The target is the HicA protein from a Chloroflexota bacterium.

Target sequence: MSTLARRQKLYGKISNKRCKNVRFKDICALLEMYDWVLDRIARNSHYIYVHQDYEGIVNIPRPHDSPNVKLPYCRNALRAIQEVINDDE

Starting nanobody, numbered sequentially along the chain like the target: QVQLQESGGGLVEAGGSLRLSCLGSGLTFGKRPAGWFRQAPGKEREFVASISGNGRYTNYADSVKGRFTISRDNAKNTVYLQMSSLKPEDTAVYYCAGVDSDYNIVWGQGTQVTVSS

All structures and effects described here come from computation, not from experiment.

The first mutant, Tyr103Lys in the nanobody's CDR3, is predicted to be harmful. The tyrosine lies against Phe24, Lys25, Cys28 and Glu32 on a target helix and hydrogen-bonds to Glu32, while its backbone bonds to the target's Tyr47 and Arg62. With lysine, no reliable binding pose emerges. A positive charge might seem to suit Glu32, but a thin, flexible chain probably cannot replace the ring's broad surface.

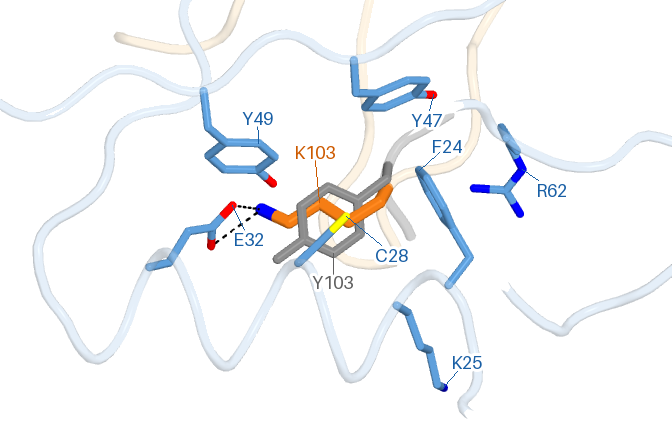
Tyr103Lys near target Phe24, Lys25, Cys28 and Glu32, with the old side chain gray, the new one orange and target residues blue. In every panel, a dashed line is a polar contact in that particular model; the discussion ignores those that don't recur across predictions.

Next door in CDR3, Asp102Tyr is expected to hurt. The aspartate forms a salt bridge with the target's Lys25 and a backbone hydrogen bond to its Arg62. Tyrosine exchanges the negative charge for a bulky neutral ring, and the complex can no longer be modelled with confidence, perhaps because the charge pair is gone.

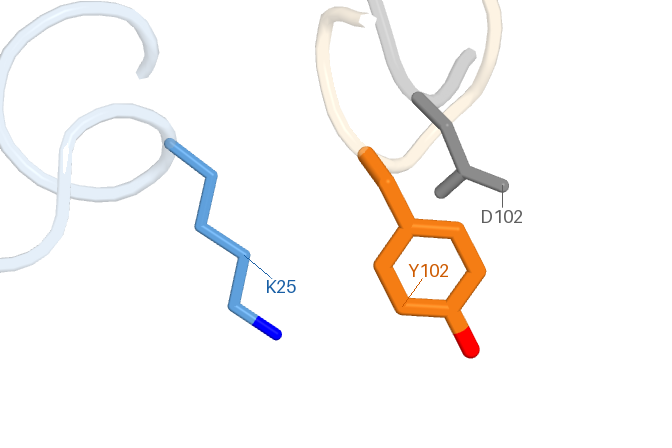
Asp102Tyr with the target's Lys25.

Tyr103Met lowers predicted affinity. Methionine is hydrophobic, but it has neither a flat ring to lay on the target helix nor a donor for the target's Glu32. The pose is again uncertain, suggesting that hydrophobicity alone is not enough here.

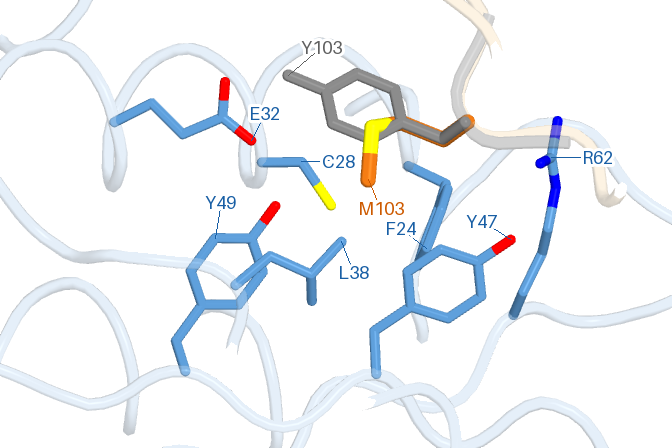
Tyr103Met among target residues including Phe24, Cys28 and Glu32.

Combining Tyr57Phe in CDR2 with Tyr103Thr is predicted to be harmful. Tyr57 rests on the target's Val50 and hydrogen-bonds to the backbone of its Gln52. Phenylalanine lacks the hydroxyl, while threonine at 103 is far shorter than the ring it replaces. No dependable pose is found, and the two effects cannot be separated.

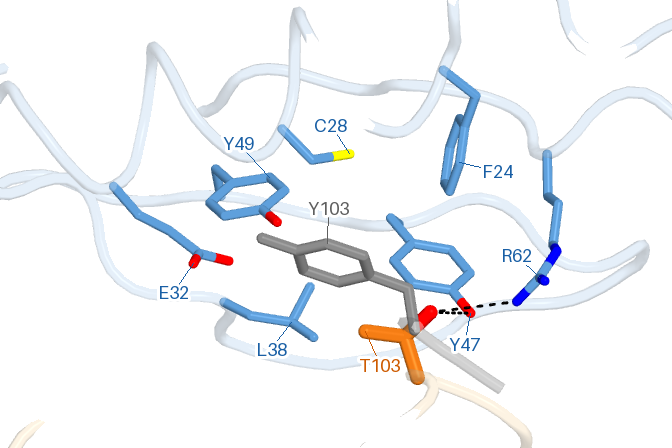
Tyr103Thr, with target residues including Phe24, Glu32 and Tyr47.

Thr58Ala, in CDR2, is predicted to be harmless, though no improvement. Threonine only grazes the target's Asp39, and alanine makes no lasting contact, so there is apparently little to lose. The substitution is not kept.

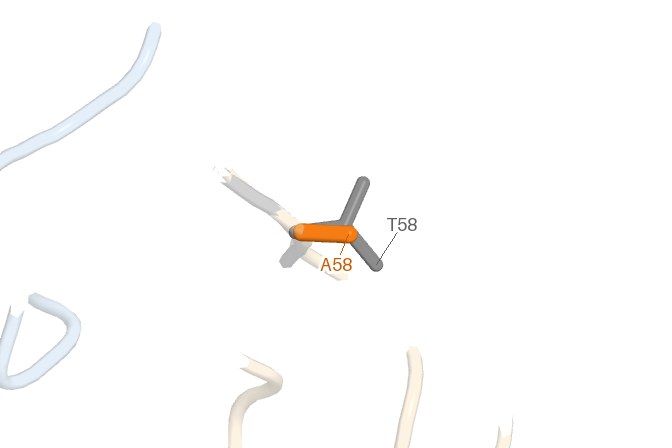
Thr58Ala, with the old binder overlaid on the new pose and no target residue near enough to draw.

Asn54Ile, also in CDR2, leaves predicted affinity about the same. Asparagine brushes the target's Val37, but isoleucine finds no steady partner. A hydrophobic group offers little unless it reaches a surface to bury, and the starting nanobody remains the best design so far.

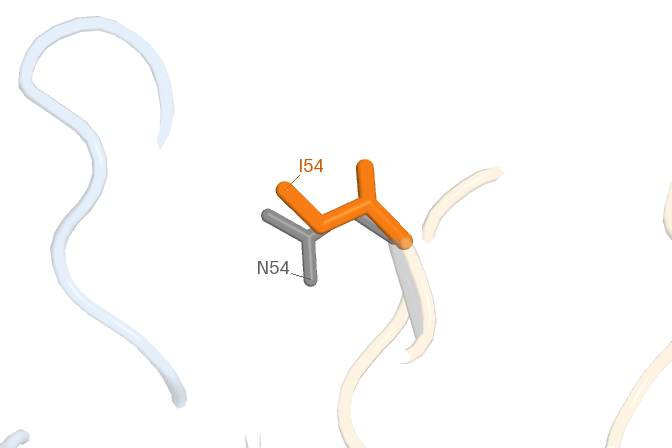
Asn54Ile, with the old binder superimposed on the new pose and no target residue close enough to show.

With Tyr103His, predicted affinity is lower. Histidine is aromatic and can donate a hydrogen bond, yet it yields no trustworthy pose. Its smaller, more polar ring may be unable to cover the target's Phe24 and Cys28 while also reaching Glu32.

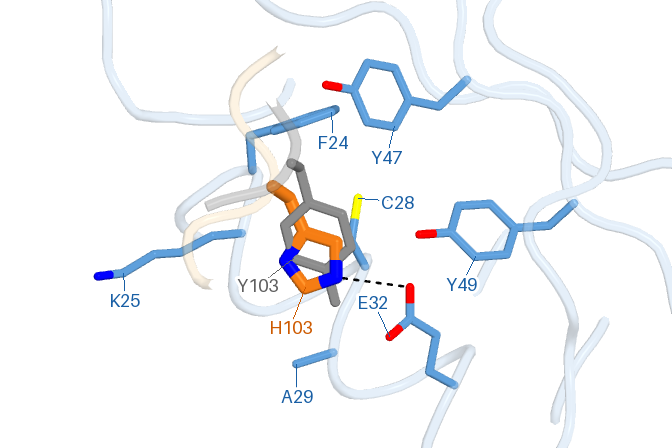
Tyr103His beside target Phe24, Lys25, Cys28, Ala29 and Glu32.

Asp102Gly is expected to hurt. Glycine removes the side chain that pairs with the target's Lys25 and makes the loop more flexible, and the pose becomes uncertain. Since both a large and a tiny neutral residue fare worse, the lost charge is a likely common cause.

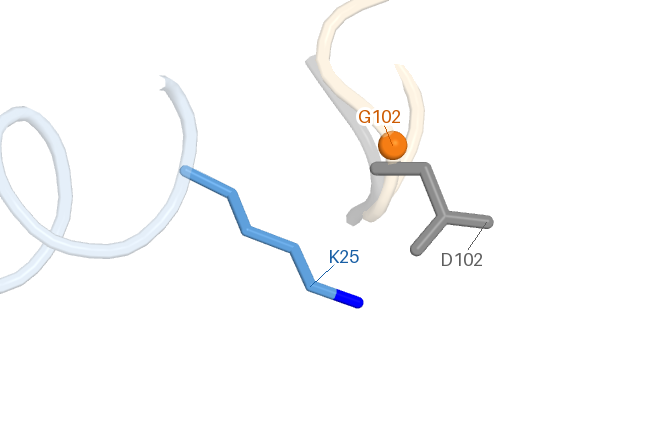
Asp102Gly next to the target's Lys25.

Pro33Leu, in CDR1, is predicted to be very helpful. Proline touches only Leu38 of the target, whereas leucine extends along that strand over Leu38, Asp39, Arg40 and Ile41. The nanobody's Asn54 also settles against target Val37, and its Asn59 gains a hydrogen bond to the backbone of target Asp39. The longer aliphatic side chain seems to fill space between the target's leucine and isoleucine that proline leaves open. This mutant becomes the best design so far, and Leu33 is carried forward.

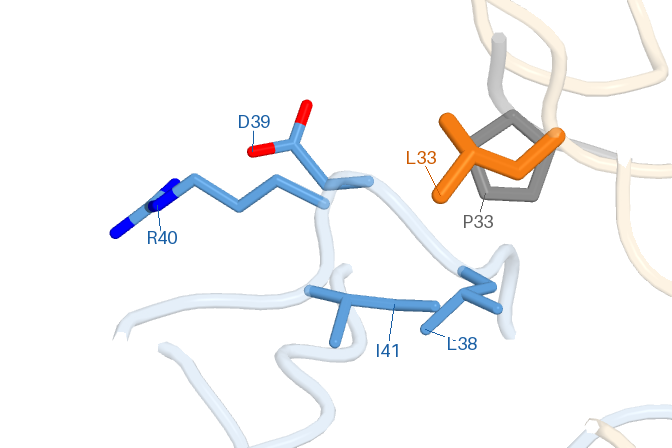
Pro33Leu along target Leu38, Asp39, Arg40 and Ile41.

On this background, Tyr57Ile makes predicted affinity much lower. The tyrosine now spans Val37 and Val50, on two target strands. Isoleucine keeps only Val37, and the nanobody's Asn54 loses its own contact with that valine. Although isoleucine suits valines chemically, it appears too short to bridge both.

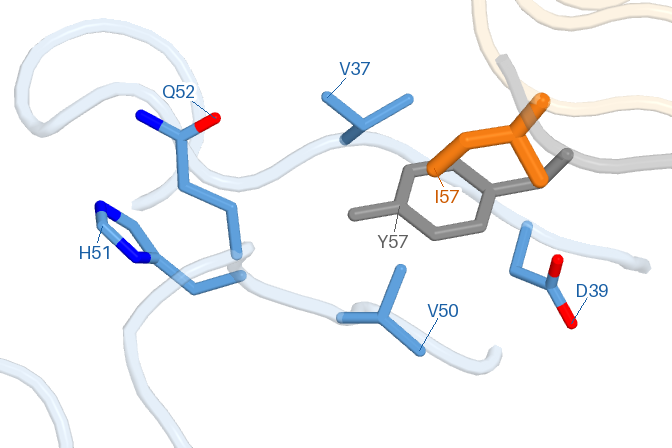
Tyr57Ile with target residues including Val37, Val50 and Gln52.

Leu33Phe is predicted to be harmful. Phenylalanine touches the same stretch as leucine, target Leu38 through Ile41. Elsewhere, the nanobody's Arg56 gains contact with target Gln52 while its Asn54 leaves target Val37. These contacts do not clearly explain the loss, though a rigid ring may fit the strand less snugly than leucine.

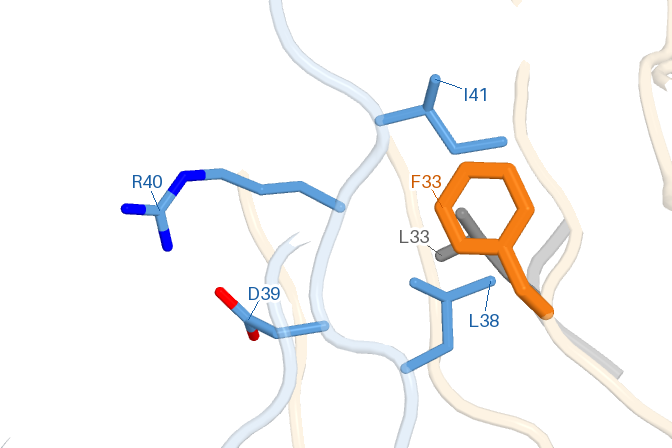
Leu33Phe against the target strand from Leu38 to Ile41.

Together, Arg32Asn in CDR1 and Asn104Phe in CDR3 are expected to hurt badly. The nanobody's Arg32, salt-bridged to target Glu32 in the starting design, only skims it in the best design so far, and asparagine has no steady contact. At 104, a hydrogen bond to the target's Arg62 gives way to phenylalanine lying against that arginine. The pose also shifts, and neither substitution can be blamed alone.

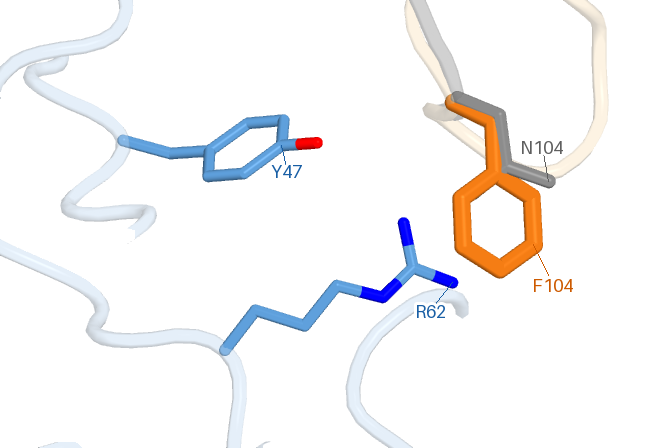
Asn104Phe near the target's Tyr47 and Arg62.

For Tyr57Val, predicted affinity is much lower. The short side chain loses both target valines, Val37 and Val50, and merely grazes Asp39. The nanobody's Asn59 also loses its bond to the backbone of that aspartate. As with isoleucine, a compact branched residue seems to lack the reach of tyrosine.

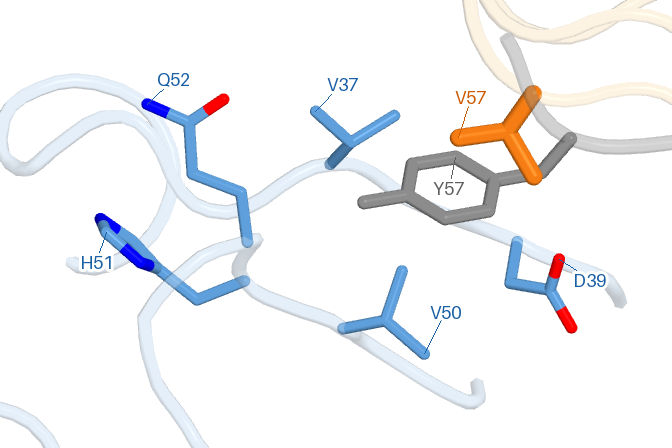
Tyr57Val with target residues including Val37, Asp39 and Val50.

Arg32Tyr is expected to hurt. Both side chains make only marginal contact with the target's Glu32, so direct contacts say little about why. Losing a positive charge near the glutamate is one possibility.

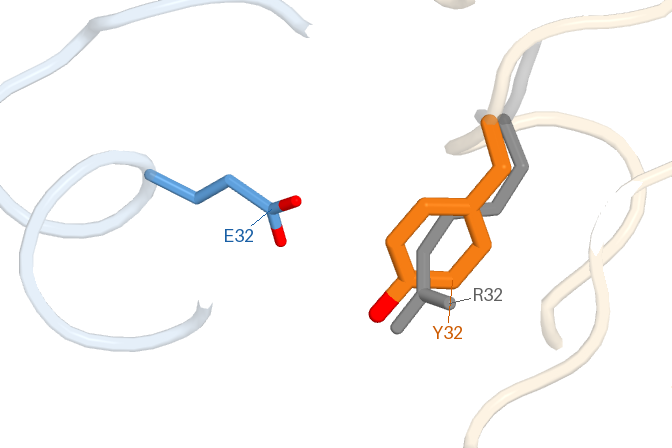
Arg32Tyr beside the target's Glu32.

The pair Ser52Ala, in CDR2, and Tyr103Trp is predicted to be helpful. Alanine, like serine, sits at the fringe of target Val37 and Leu38. Tryptophan retains tyrosine's packing on target Phe24, Lys25, Cys28, Glu32 and Tyr47, along with its hydrogen bonds, and adds contact with Ala29 and a hydrogen bond to Tyr49. The nanobody's Arg32 also regains its salt bridge to target Glu32. A large ring bearing a donor plausibly supplies what lysine, methionine and histidine cannot, but without either single mutant the gain belongs to the pair. Both substitutions enter the best design so far.

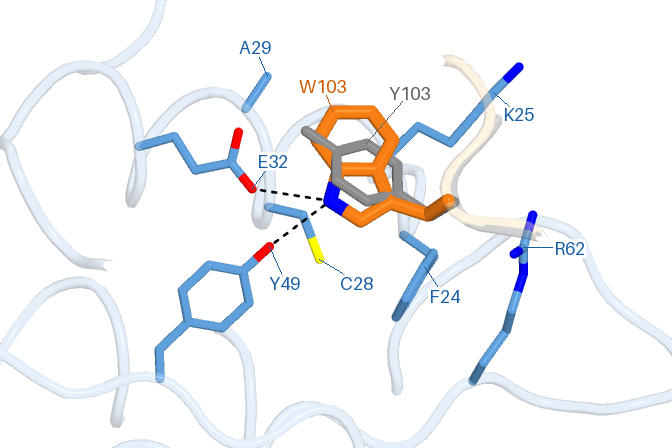
Tyr103Trp among target residues including Phe24, Ala29, Glu32 and Tyr49.

Adding Ser50Trp in CDR2 gives higher predicted affinity. Serine hardly reaches the target's Asp39, while tryptophan lies against Arg40 and hydrogen-bonds to the backbone of Ile41. An indole suits such a site, since its face can cover an arginine side chain and its NH can donate to a strand carbonyl. This apparently outweighs the lost contact between the nanobody's Leu33 and target Asp39, and the substitution is kept.

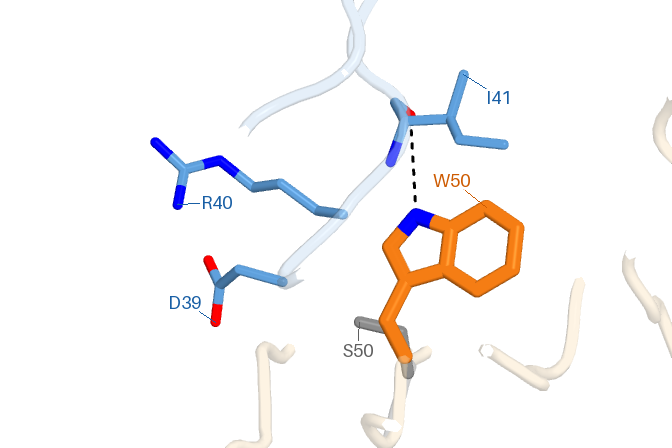
Ser50Trp with target Asp39, Arg40 and Ile41.

The best design overall carries Pro33Leu, Ser50Trp, Ser52Ala and Tyr103Trp. Its interface is modelled with confidence, and its predicted affinity is much higher than that of the starting nanobody.

Final sequence: QVQLQESGGGLVEAGGSLRLSCLGSGLTFGKRLAGWFRQAPGKEREFVAWIAGNGRYTNYADSVKGRFTISRDNAKNTVYLQMSSLKPEDTAVYYCAGVDSDWNIVWGQGTQVTVSS

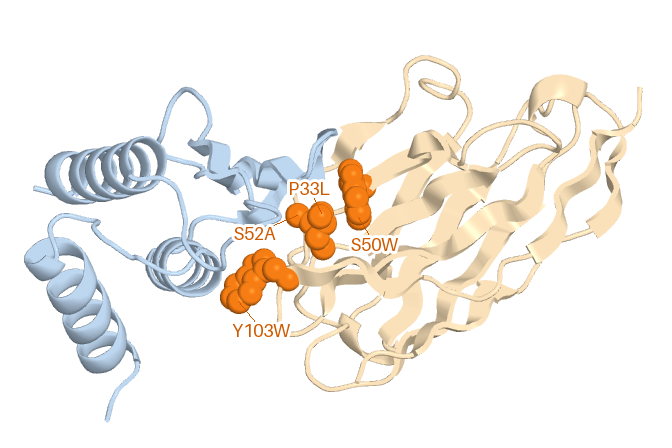
The whole final complex, with the target pale blue, the nanobody pale orange and side chains that differ from the start as orange spheres.

The predictions favor a binder that grips both the target's helix and its strands. On the helix, from Phe24 to Glu32, they favor a large aromatic hydrogen-bond donor at nanobody position 103, tyrosine or tryptophan, with an aspartate at 102 to meet target Lys25. The nanobody's Asn104 and Ile105 support this region through target Arg62 and Ile41, though neither is tested alone.

On the strands, they favor leucine at nanobody position 33 over target Leu38, Arg40 and Ile41, tryptophan at 50 against target Arg40, and tyrosine at 57 across target Val37 and Val50, with the nanobody's Asn59 bonding to target Asp39. Arginine is preferred to tyrosine at nanobody position 32, while the substitutions tried at 54 and 58 make little difference. The changes to avoid are smaller or nonaromatic residues at 103, loss of the charge at 102, short branched residues at 57, and proline or phenylalanine in place of Leu33.